# Substitutions in a Minibinder Against Hydroxymyristoyl-ACP Dehydratase

The target is hydroxymyristoyl-ACP dehydratase from Gammaproteobacteria, possibly one domain of it.

Target sequence: MTVTNNAASHRISDQHPALPGHFPNRPIVPAVVILSTLFNELADKYPNWQLCGIKKLKLLLPLQANQAFTVSFDDIKNNGLRFKCWIEDPTPMPIEAATPSTLMAEGHLKLKPARV

Starting minibinder, the first parent: GRRFIIRFRGYTFVFDDLDALIRAAAEAGRELPSPEPIDPDAIPFGDEAERRRALAALYSLPADLDDLEIDIVPN

Here is the predicted structure of the unmutated complex.
């Protein structure tokens, strides 16, 4: 059975308040904004867990404003959660198999159980 | 409400929410506009300058953020 990378896409608007005045022709998304996106993804996908730390966050490529990206998470293990962020570009031609995405960021999060 | 307590590079930062963290990191990062490593002999030094650079690292790209701790506590 083939697994595709069809996770929900995120985009950071070039109007985002964290972007003004930096790279006026090529706004680049700061790491702290990507962290905010991870917070929101965790709240949606893992409501029984809460982010309590970042063991590692590495930005491999700059993320530009309006550039689509997705987040994939591994399984939670020992209150840890590894993740990857992928830049997704439209393919020039439709293909039944998913096209590869480009790894943009990766890391390892520390979680704790959320209280209800 | 809640408070976000961020521990990073030996410094503690306290924010009311993630938007406040983002604003503070952006302000610090704009004060240090280079996206490449800076000659360490040319960098201002002192505890306050080091604290400011740690906060700016949350804004800069490319970034390596290791061992950042987040506590969310009641106000």

Every structure and every binding effect described here is a computed prediction; none has been measured.

1. The first mutant changes Asp66 to Tyr and Leu68 to Phe, and it underperforms the parent in silico. Both residues sit in a binder loop. In the parent, Asp66 lies loosely near target Lys55 and Lys56, while Leu68 rests on target Ile54 and pairs with it backbone to backbone. The mutant's placement is too uncertain to show new contacts. Losing a negative charge close to two lysines may contribute. The parent stays.

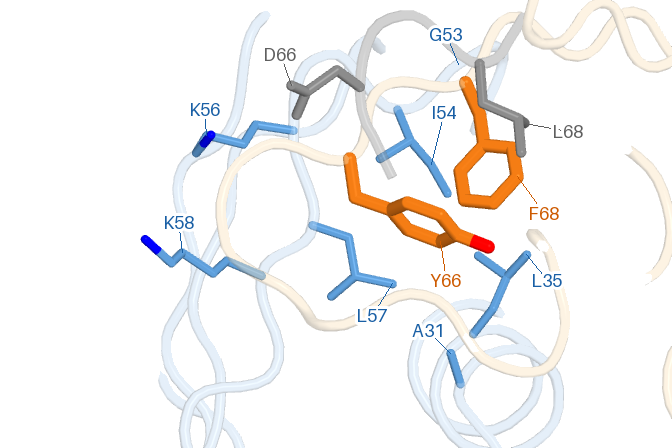
Asp66 to Tyr and Leu68 to Phe, old side chains gray and new ones orange, laid onto the earlier pose beside target residues in blue, including Ile54, Lys55 and Lys56. Here and below, any dashes link polar atoms that lie close in one sampled model; the text counts only contacts that most of the models share.

2. Ile22 to Trp, Leu61 to Phe and Pro62 to Ile together make a mutant that falls far behind the parent in silico. Ile22, on the binder's first helix, lies against target Val32 and Val33; Leu61, in a loop, covers target Ile28 to Ala31; Pro62 only grazes target Leu59. No reliable placement emerges for the mutant. One plausible problem is bulk, since Trp is much larger than Ile. The three effects cannot be separated, and the parent is kept.

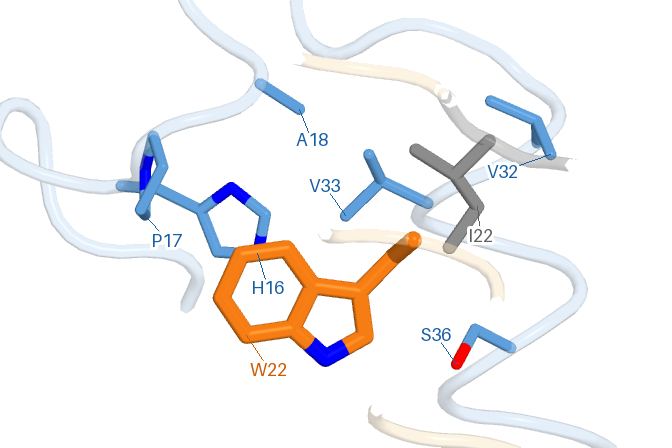
Ile22 to Trp, near target Val32, Val33 and Ser36.

3. With Leu18 to Trp on the first helix and Leu68 to Glu in the loop, the mutant underperforms by a wide margin in silico. Leu18 rests on target Phe39 in the parent, and Leu68 on target Ile54. The model cannot place the mutant with confidence. A likely contributor is Glu68, which brings a negative charge to a spot where a greasy side chain met Ile54. The parent does not change.

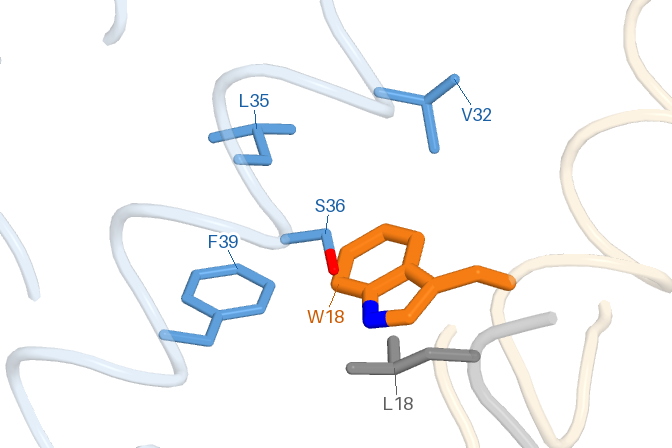
Leu18 to Trp, near target Val32, Leu35, Ser36 and Phe39.

4. This mutant combines Leu18 to Pro, Tyr59 to Glu and Glu69 to Asp, and the predictions rank it far below the parent. Leu18 touches target Phe39 from within a helix. Tyr59, on the second helix, rests on target His22 and Pro30, and its side chain hydrogen-bonds to the backbone of target Ala18. Glu69 has only light contacts. The new pose is unreliable. Proline fits poorly inside a helix, which may be part of the trouble. The parent carries on.

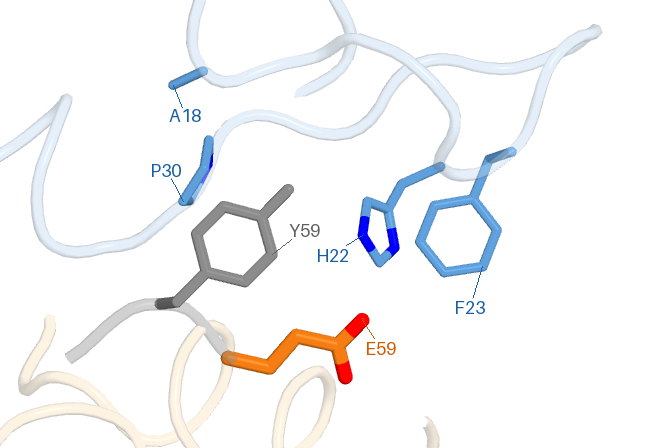
Tyr59 to Glu, laid onto the earlier pose beside target Ala18, His22, Phe23 and Pro30.

5. Leu61 to Lys, Leu65 to Phe and Asp71 to Ser give a mutant that underperforms in silico. Leu61 covers target Ile28, Val29, Pro30 and Ala31. Leu65, on the third strand, pairs through its backbone with target Leu57, and Asp71 comes near target Lys112. The mutant's contacts cannot be read with confidence. Lys61 probably suits its largely nonpolar surroundings less well than Leu, though the other two edits may matter too. The parent is retained.

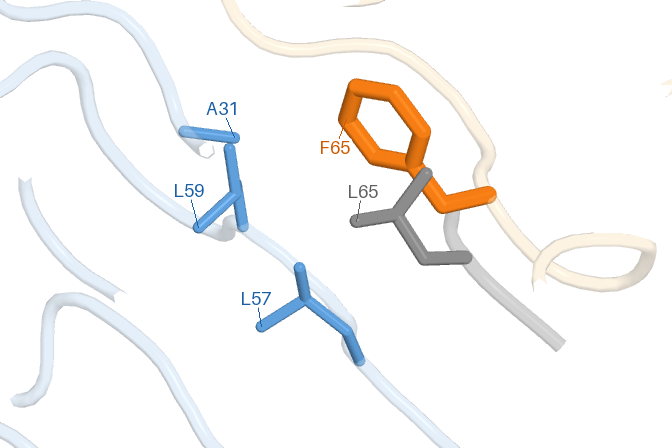
Leu65 to Phe, near target Ala31, Leu57 and Leu59.

6. Arg30 to Leu, Leu65 to Ser and Asp67 to Tyr produce a mutant that underperforms heavily in silico. Arg30, on the first helix, lies lightly against target Pro17, Ala18, Pro20 and His22. Leu65 and Asp67 both pair through their backbones, with target Leu57 and Ile54. The mutant has no trustworthy placement. Losing the positive charge at position 30 is one possible cause, but this combination cannot isolate it. The parent remains in use.

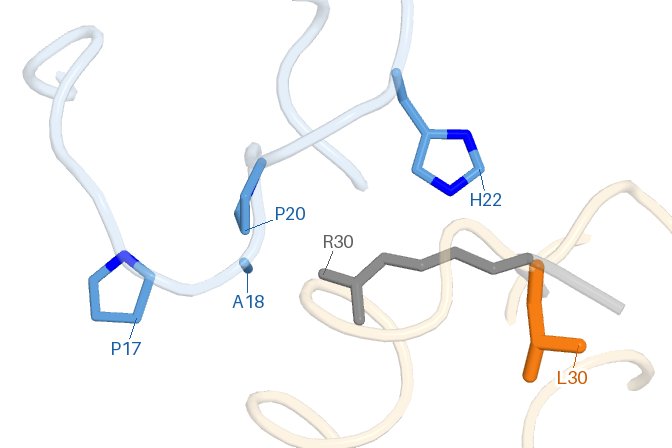
Arg30 to Leu, laid onto the earlier pose beside target Pro17, Ala18, Pro20 and His22.

7. Tyr59 to Phe, made alone, performs about the same as the parent in silico. The substitution removes the hydroxyl group, and the side chain's hydrogen bond to the backbone of target Ala18 goes with it. In a shifted pose, the backbone of Phe59 hydrogen-bonds to target His22 instead. Binder Ala25 gains contact with target Pro30, while Leu58, Asp67 and Leu68 lose backbone pairings. These gains and losses may roughly cancel. The mutant is not adopted.

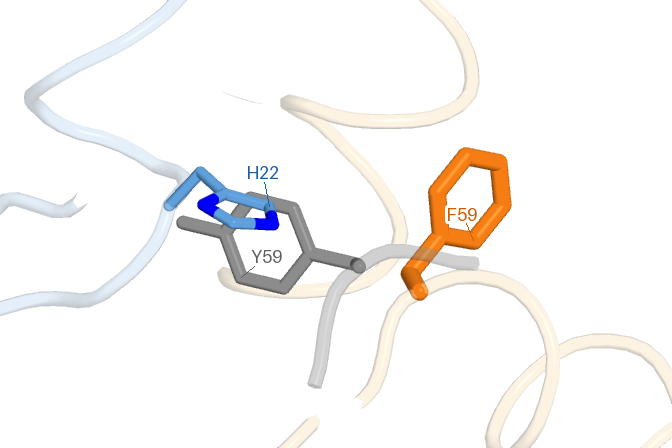
Tyr59 to Phe, with the old binder laid onto the new pose, near target His22.

8. The next mutant carries Ile22 to Arg, Arg30 to Asp and Tyr59 to Asp, and it does far worse than the parent in silico. Ile22 lies against target Val32 and Val33, Arg30 skirts the target loop around Pro20, and Tyr59 meets target Ala18, His22 and Pro30. The model offers no dependable pose. Arg22 would bring charge to a nonpolar contact, a probable but unproven source of the loss. The parent stands.

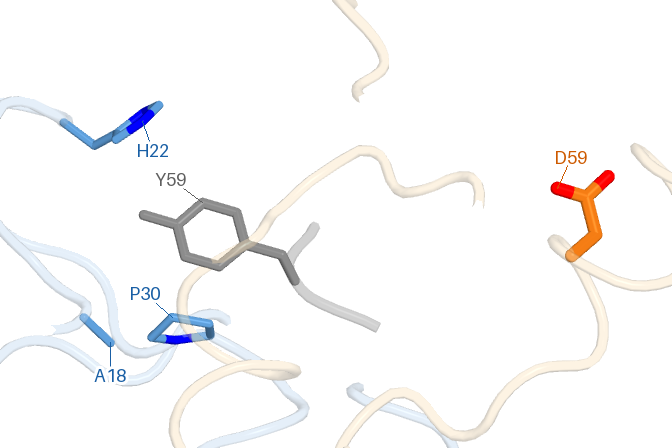
Tyr59 to Asp, laid onto the earlier pose beside target Ala18, His22 and Pro30.

9. Val14 to Thr, on the binder's second strand, leaves predicted performance about level with the parent. Neither side chain has a steady contact with the target, which fits the lack of effect. The one noted gain is elsewhere, where binder Ala25 comes to rest on target Val32. The mutant is set aside.

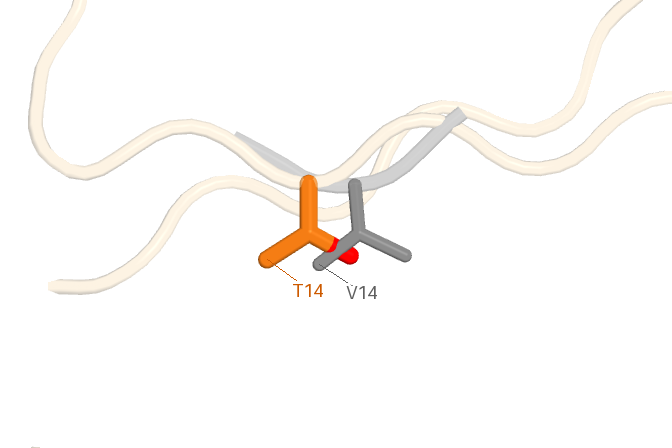
Val14 to Thr, with no target residue close enough to be drawn.

10. Ala56 to Leu and Tyr59 to Phe, both on the second helix, give a mutant that far outperforms the parent in silico. Residue 56 has no steady target contact before or after. Phe59 now lies against target Val32 and pairs through its backbone with target Ala31. The pose shifts: Arg2 gains a hydrogen bond to the backbone of target Leu51, and Arg30 settles on target Pro20. Since Phe59 alone changed little, Leu56 or the pairing seems to matter, but the contacts do not show how. Both edits carry forward into the new parent.

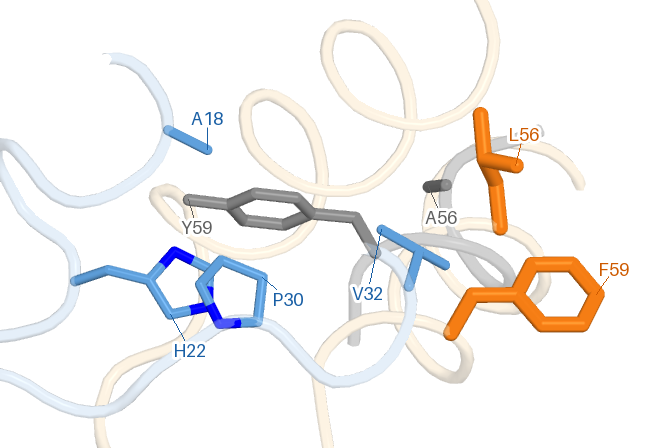
Tyr59 to Phe and Ala56 to Leu, near target Ala18, His22, Pro30 and Val32.

11. Arg30 to Leu, now tested alone, drops the mutant far below the parent in silico. In this parent, the Arg30 side chain rests on target Pro20 and hydrogen-bonds to its backbone. Leu cannot make that bond and carries no charge, a likely reason for the loss. The mutant's own placement is too uncertain to reveal more. The parent keeps Arg30.

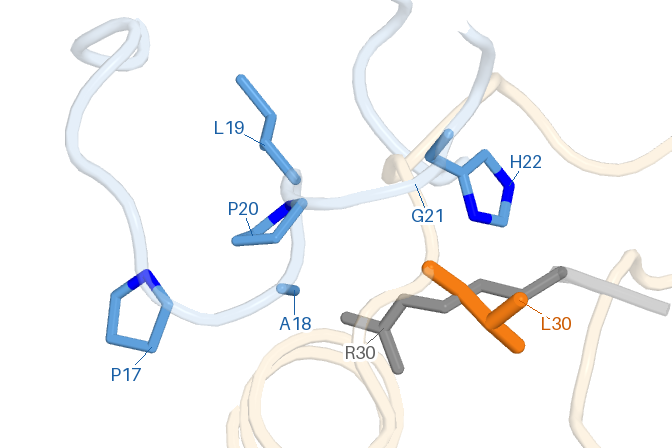
Arg30 to Leu, laid onto the earlier pose beside target residues from Pro17 to His22.

12. Arg2 to Thr, Leu18 to Tyr and Asp71 to Val together underperform the parent by a large margin in silico. Arg2 hydrogen-bonds to the backbone of target Leu51, Leu18 rests on target Ser36 and Phe39, and Asp71 forms a salt bridge with target Lys110. No clear pose replaces these contacts. Uncharged Val cannot form the salt bridge, which may explain part of the result. The parent is unchanged.

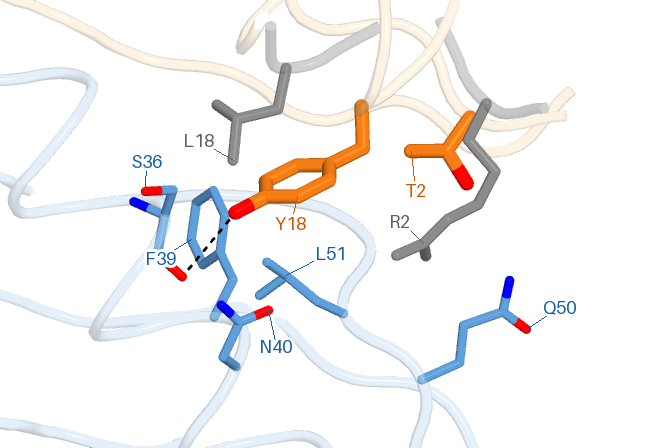
Leu18 to Tyr and Arg2 to Thr, near target Ser36, Phe39, Asn40, Gln50 and Leu51.

13. A mutant with Arg2 to Asp, Ile22 to Thr and Pro35 to Ala also trails the parent by a wide margin in silico. Here the contacts are visible. Asp2 and Ala35 lose their steady target contacts, and Thr22 meets target Pro17 and Ala18 instead of Val32 and Val33. Leu18 also loses Ser36 and Phe39, and Arg30 loses Pro20. Thr is smaller and more polar than Ile, so it may hold the valine patch less well. The parent holds its place.

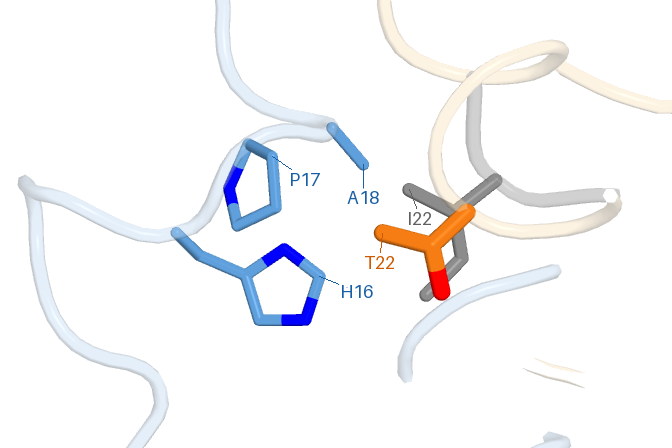
Ile22 to Thr, with the old binder laid onto the new pose, near target His16, Pro17 and Ala18.

14. Leu65 to Phe, made alone, far underperforms in silico. Leu65 rests on target Leu57 and pairs with it backbone to backbone; Phe65 loses the pairing and keeps only a light touch. Binder Phe59 also loses its pairing with target Ala31. Leu61 and Ile72 gain contacts, evidently without compensating. The larger aromatic ring may fit this strand position poorly. Leu65 remains in the parent.

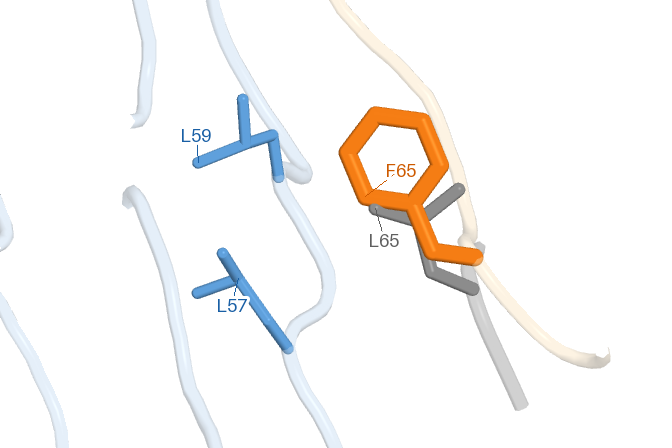
Leu65 to Phe, near target Leu57 and Leu59.

15. Arg30 to Gln causes a large predicted loss against the parent. Gln is polar and can still form hydrogen bonds, but it is shorter than Arg and uncharged. The model finds no confident placement, so the fate of the contact with target Pro20 is unknown. Together with the Leu result, this suggests that the positive charge matters here. The parent is kept.

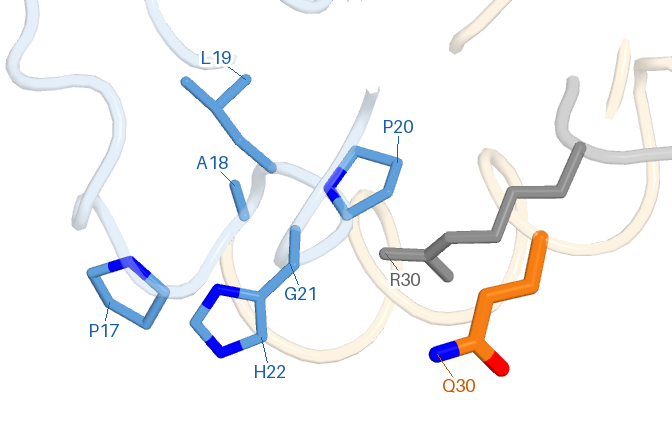
Arg30 to Gln, near target residues from Pro17 to His22.

16. Leu61 to Val, in the loop after the second helix, outperforms the parent in silico. The residue touches the target only lightly in both versions, with Val61 near target Phe23 and Leu59. The gains appear elsewhere: Leu18 reaches target Leu35, while Ser60 and the backbone of Ala26 each hydrogen-bond to target His22. The smaller side chain may ease the fit, though the contacts do not prove it. Val61 joins Leu56 and Phe59 in the new parent.

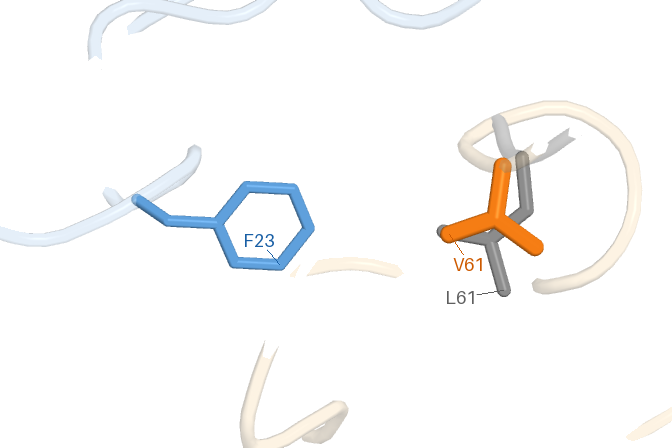
Leu61 to Val, near target Phe23.

17. Asp16 to Asn, Ala54 to Lys and Glu69 to Ile make a mutant that outperforms the parent in silico. Residues 16 and 54 have no steady target contact, and residue 69, on the fourth strand, stays lightly placed near target Ile54, Lys55 and Lys110. Arg2 trades its hydrogen bond for contact with target Phe39, which Ile72 also gains, and Phe59 reaches target Leu57. Losing Glu69 beside lysines would not obviously help, so the contacts leave the improvement unexplained. All three edits enter the new parent.

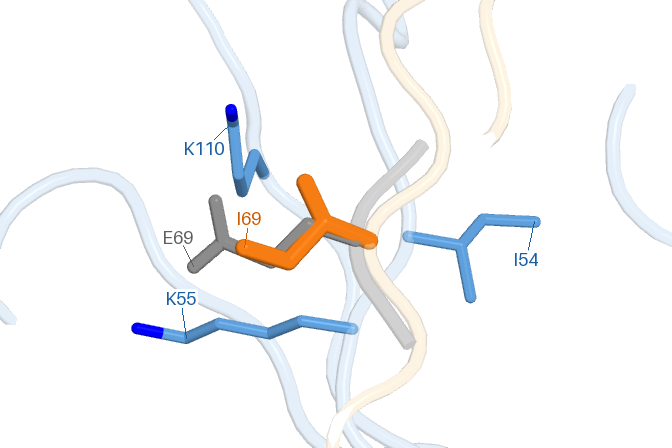
Glu69 to Ile, near target Ile54, Lys55 and Lys110.

18. Arg30 to Gln and Ile72 to Val together put the mutant far below the parent in silico. Arg30 rests on target Pro20 and Gly21. Ile72, on the fourth strand, covers target Phe39, Leu51, Cys52 and Gly53 and pairs through its backbone with Cys52. The mutant has no dependable pose. Gln30 was costly alone in an earlier parent, so it may account for much of this loss; the share due to Val72 is unknown. The parent stays as it is.

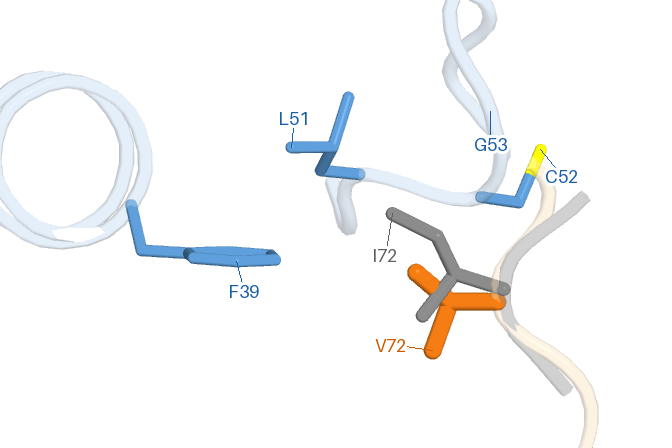
Ile72 to Val, laid onto the earlier pose beside target Phe39, Leu51, Cys52 and Gly53.

19. Ser60 to Trp, at the end of the second helix, underperforms the parent in silico. Ser60 hydrogen-bonds to target His22, whereas Trp60 spreads over His22, Ile28 and Pro30. The backbones of Gly29 and Arg30 gain hydrogen bonds to His22, but Arg30 leaves Pro20 and Arg2 leaves Phe39. The bulky ring may win its contacts at the expense of its neighbors'. Ser60 is retained.

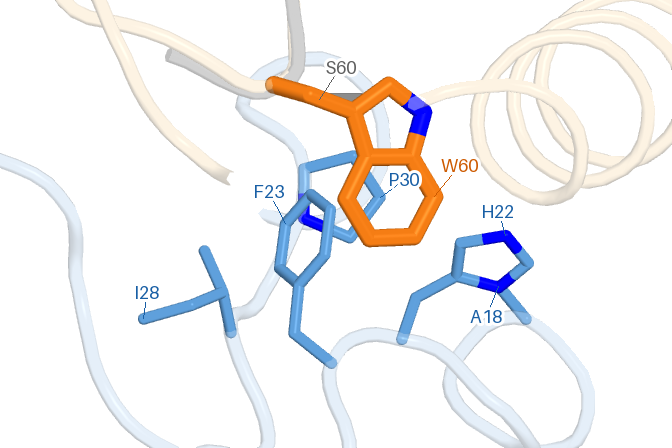
Ser60 to Trp, near target Ala18, His22, Phe23, Ile28 and Pro30.

The overall best is therefore the parent from mutant 17, which carries Asp16 to Asn, Ala54 to Lys, Ala56 to Leu, Tyr59 to Phe, Leu61 to Val and Glu69 to Ile. It is predicted to far outperform the starting design.

Final sequence: GRRFIIRFRGYTFVFNDLDALIRAAAEAGRELPSPEPIDPDAIPFGDEAERRRKLLALFSVPADLDDLIIDIVPN

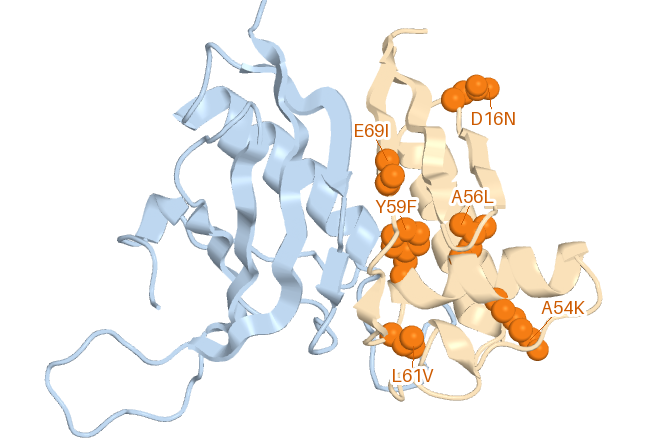
The whole final complex, target pale blue and binder pale orange, with the side chains that differ from the start shown as orange spheres.

What does this target want from a binder? The predictions favor a nonpolar helix face, a well-placed positive charge and an edge strand that pairs cleanly. On the first helix, Leu18, Leu21 and Ile22 meet the target's Val32, Val33, Leu35 and Ser36. Mutants with Trp, Pro or Tyr at 18, or Trp, Arg or Thr at 22, all fall far behind, though always alongside other edits. Arg30, beside target Pro20 and Gly21, has the clearest support: Leu and Gln each fail badly alone.

On the second helix, Phe59 suits target Val32 and Leu57, but it helps only in company with Leu56. Glu and Asp at 59 appear only in losing combinations. Small residues look favorable next door, with Val preferred over Leu at 61 and Ser over Trp at 60.

Along the strands, Ala63, Leu65, Leu68, Ile70 and Ile72 pair through their backbones with target residues from Cys52 to Leu59. Leu65 should stay, since Phe there is costly alone. Asp71 offers a salt bridge to target Lys110, and Arg2, Phe4 and Ile72 gather around target Phe39; the evidence for these positions is less direct.

The predictions advise against charge on the valine patch, loss of charge at position 30, and bulky rings at 60 or 65. They also show that residues without steady target contact can accompany sizable gains, so counting contacts alone is a poor guide.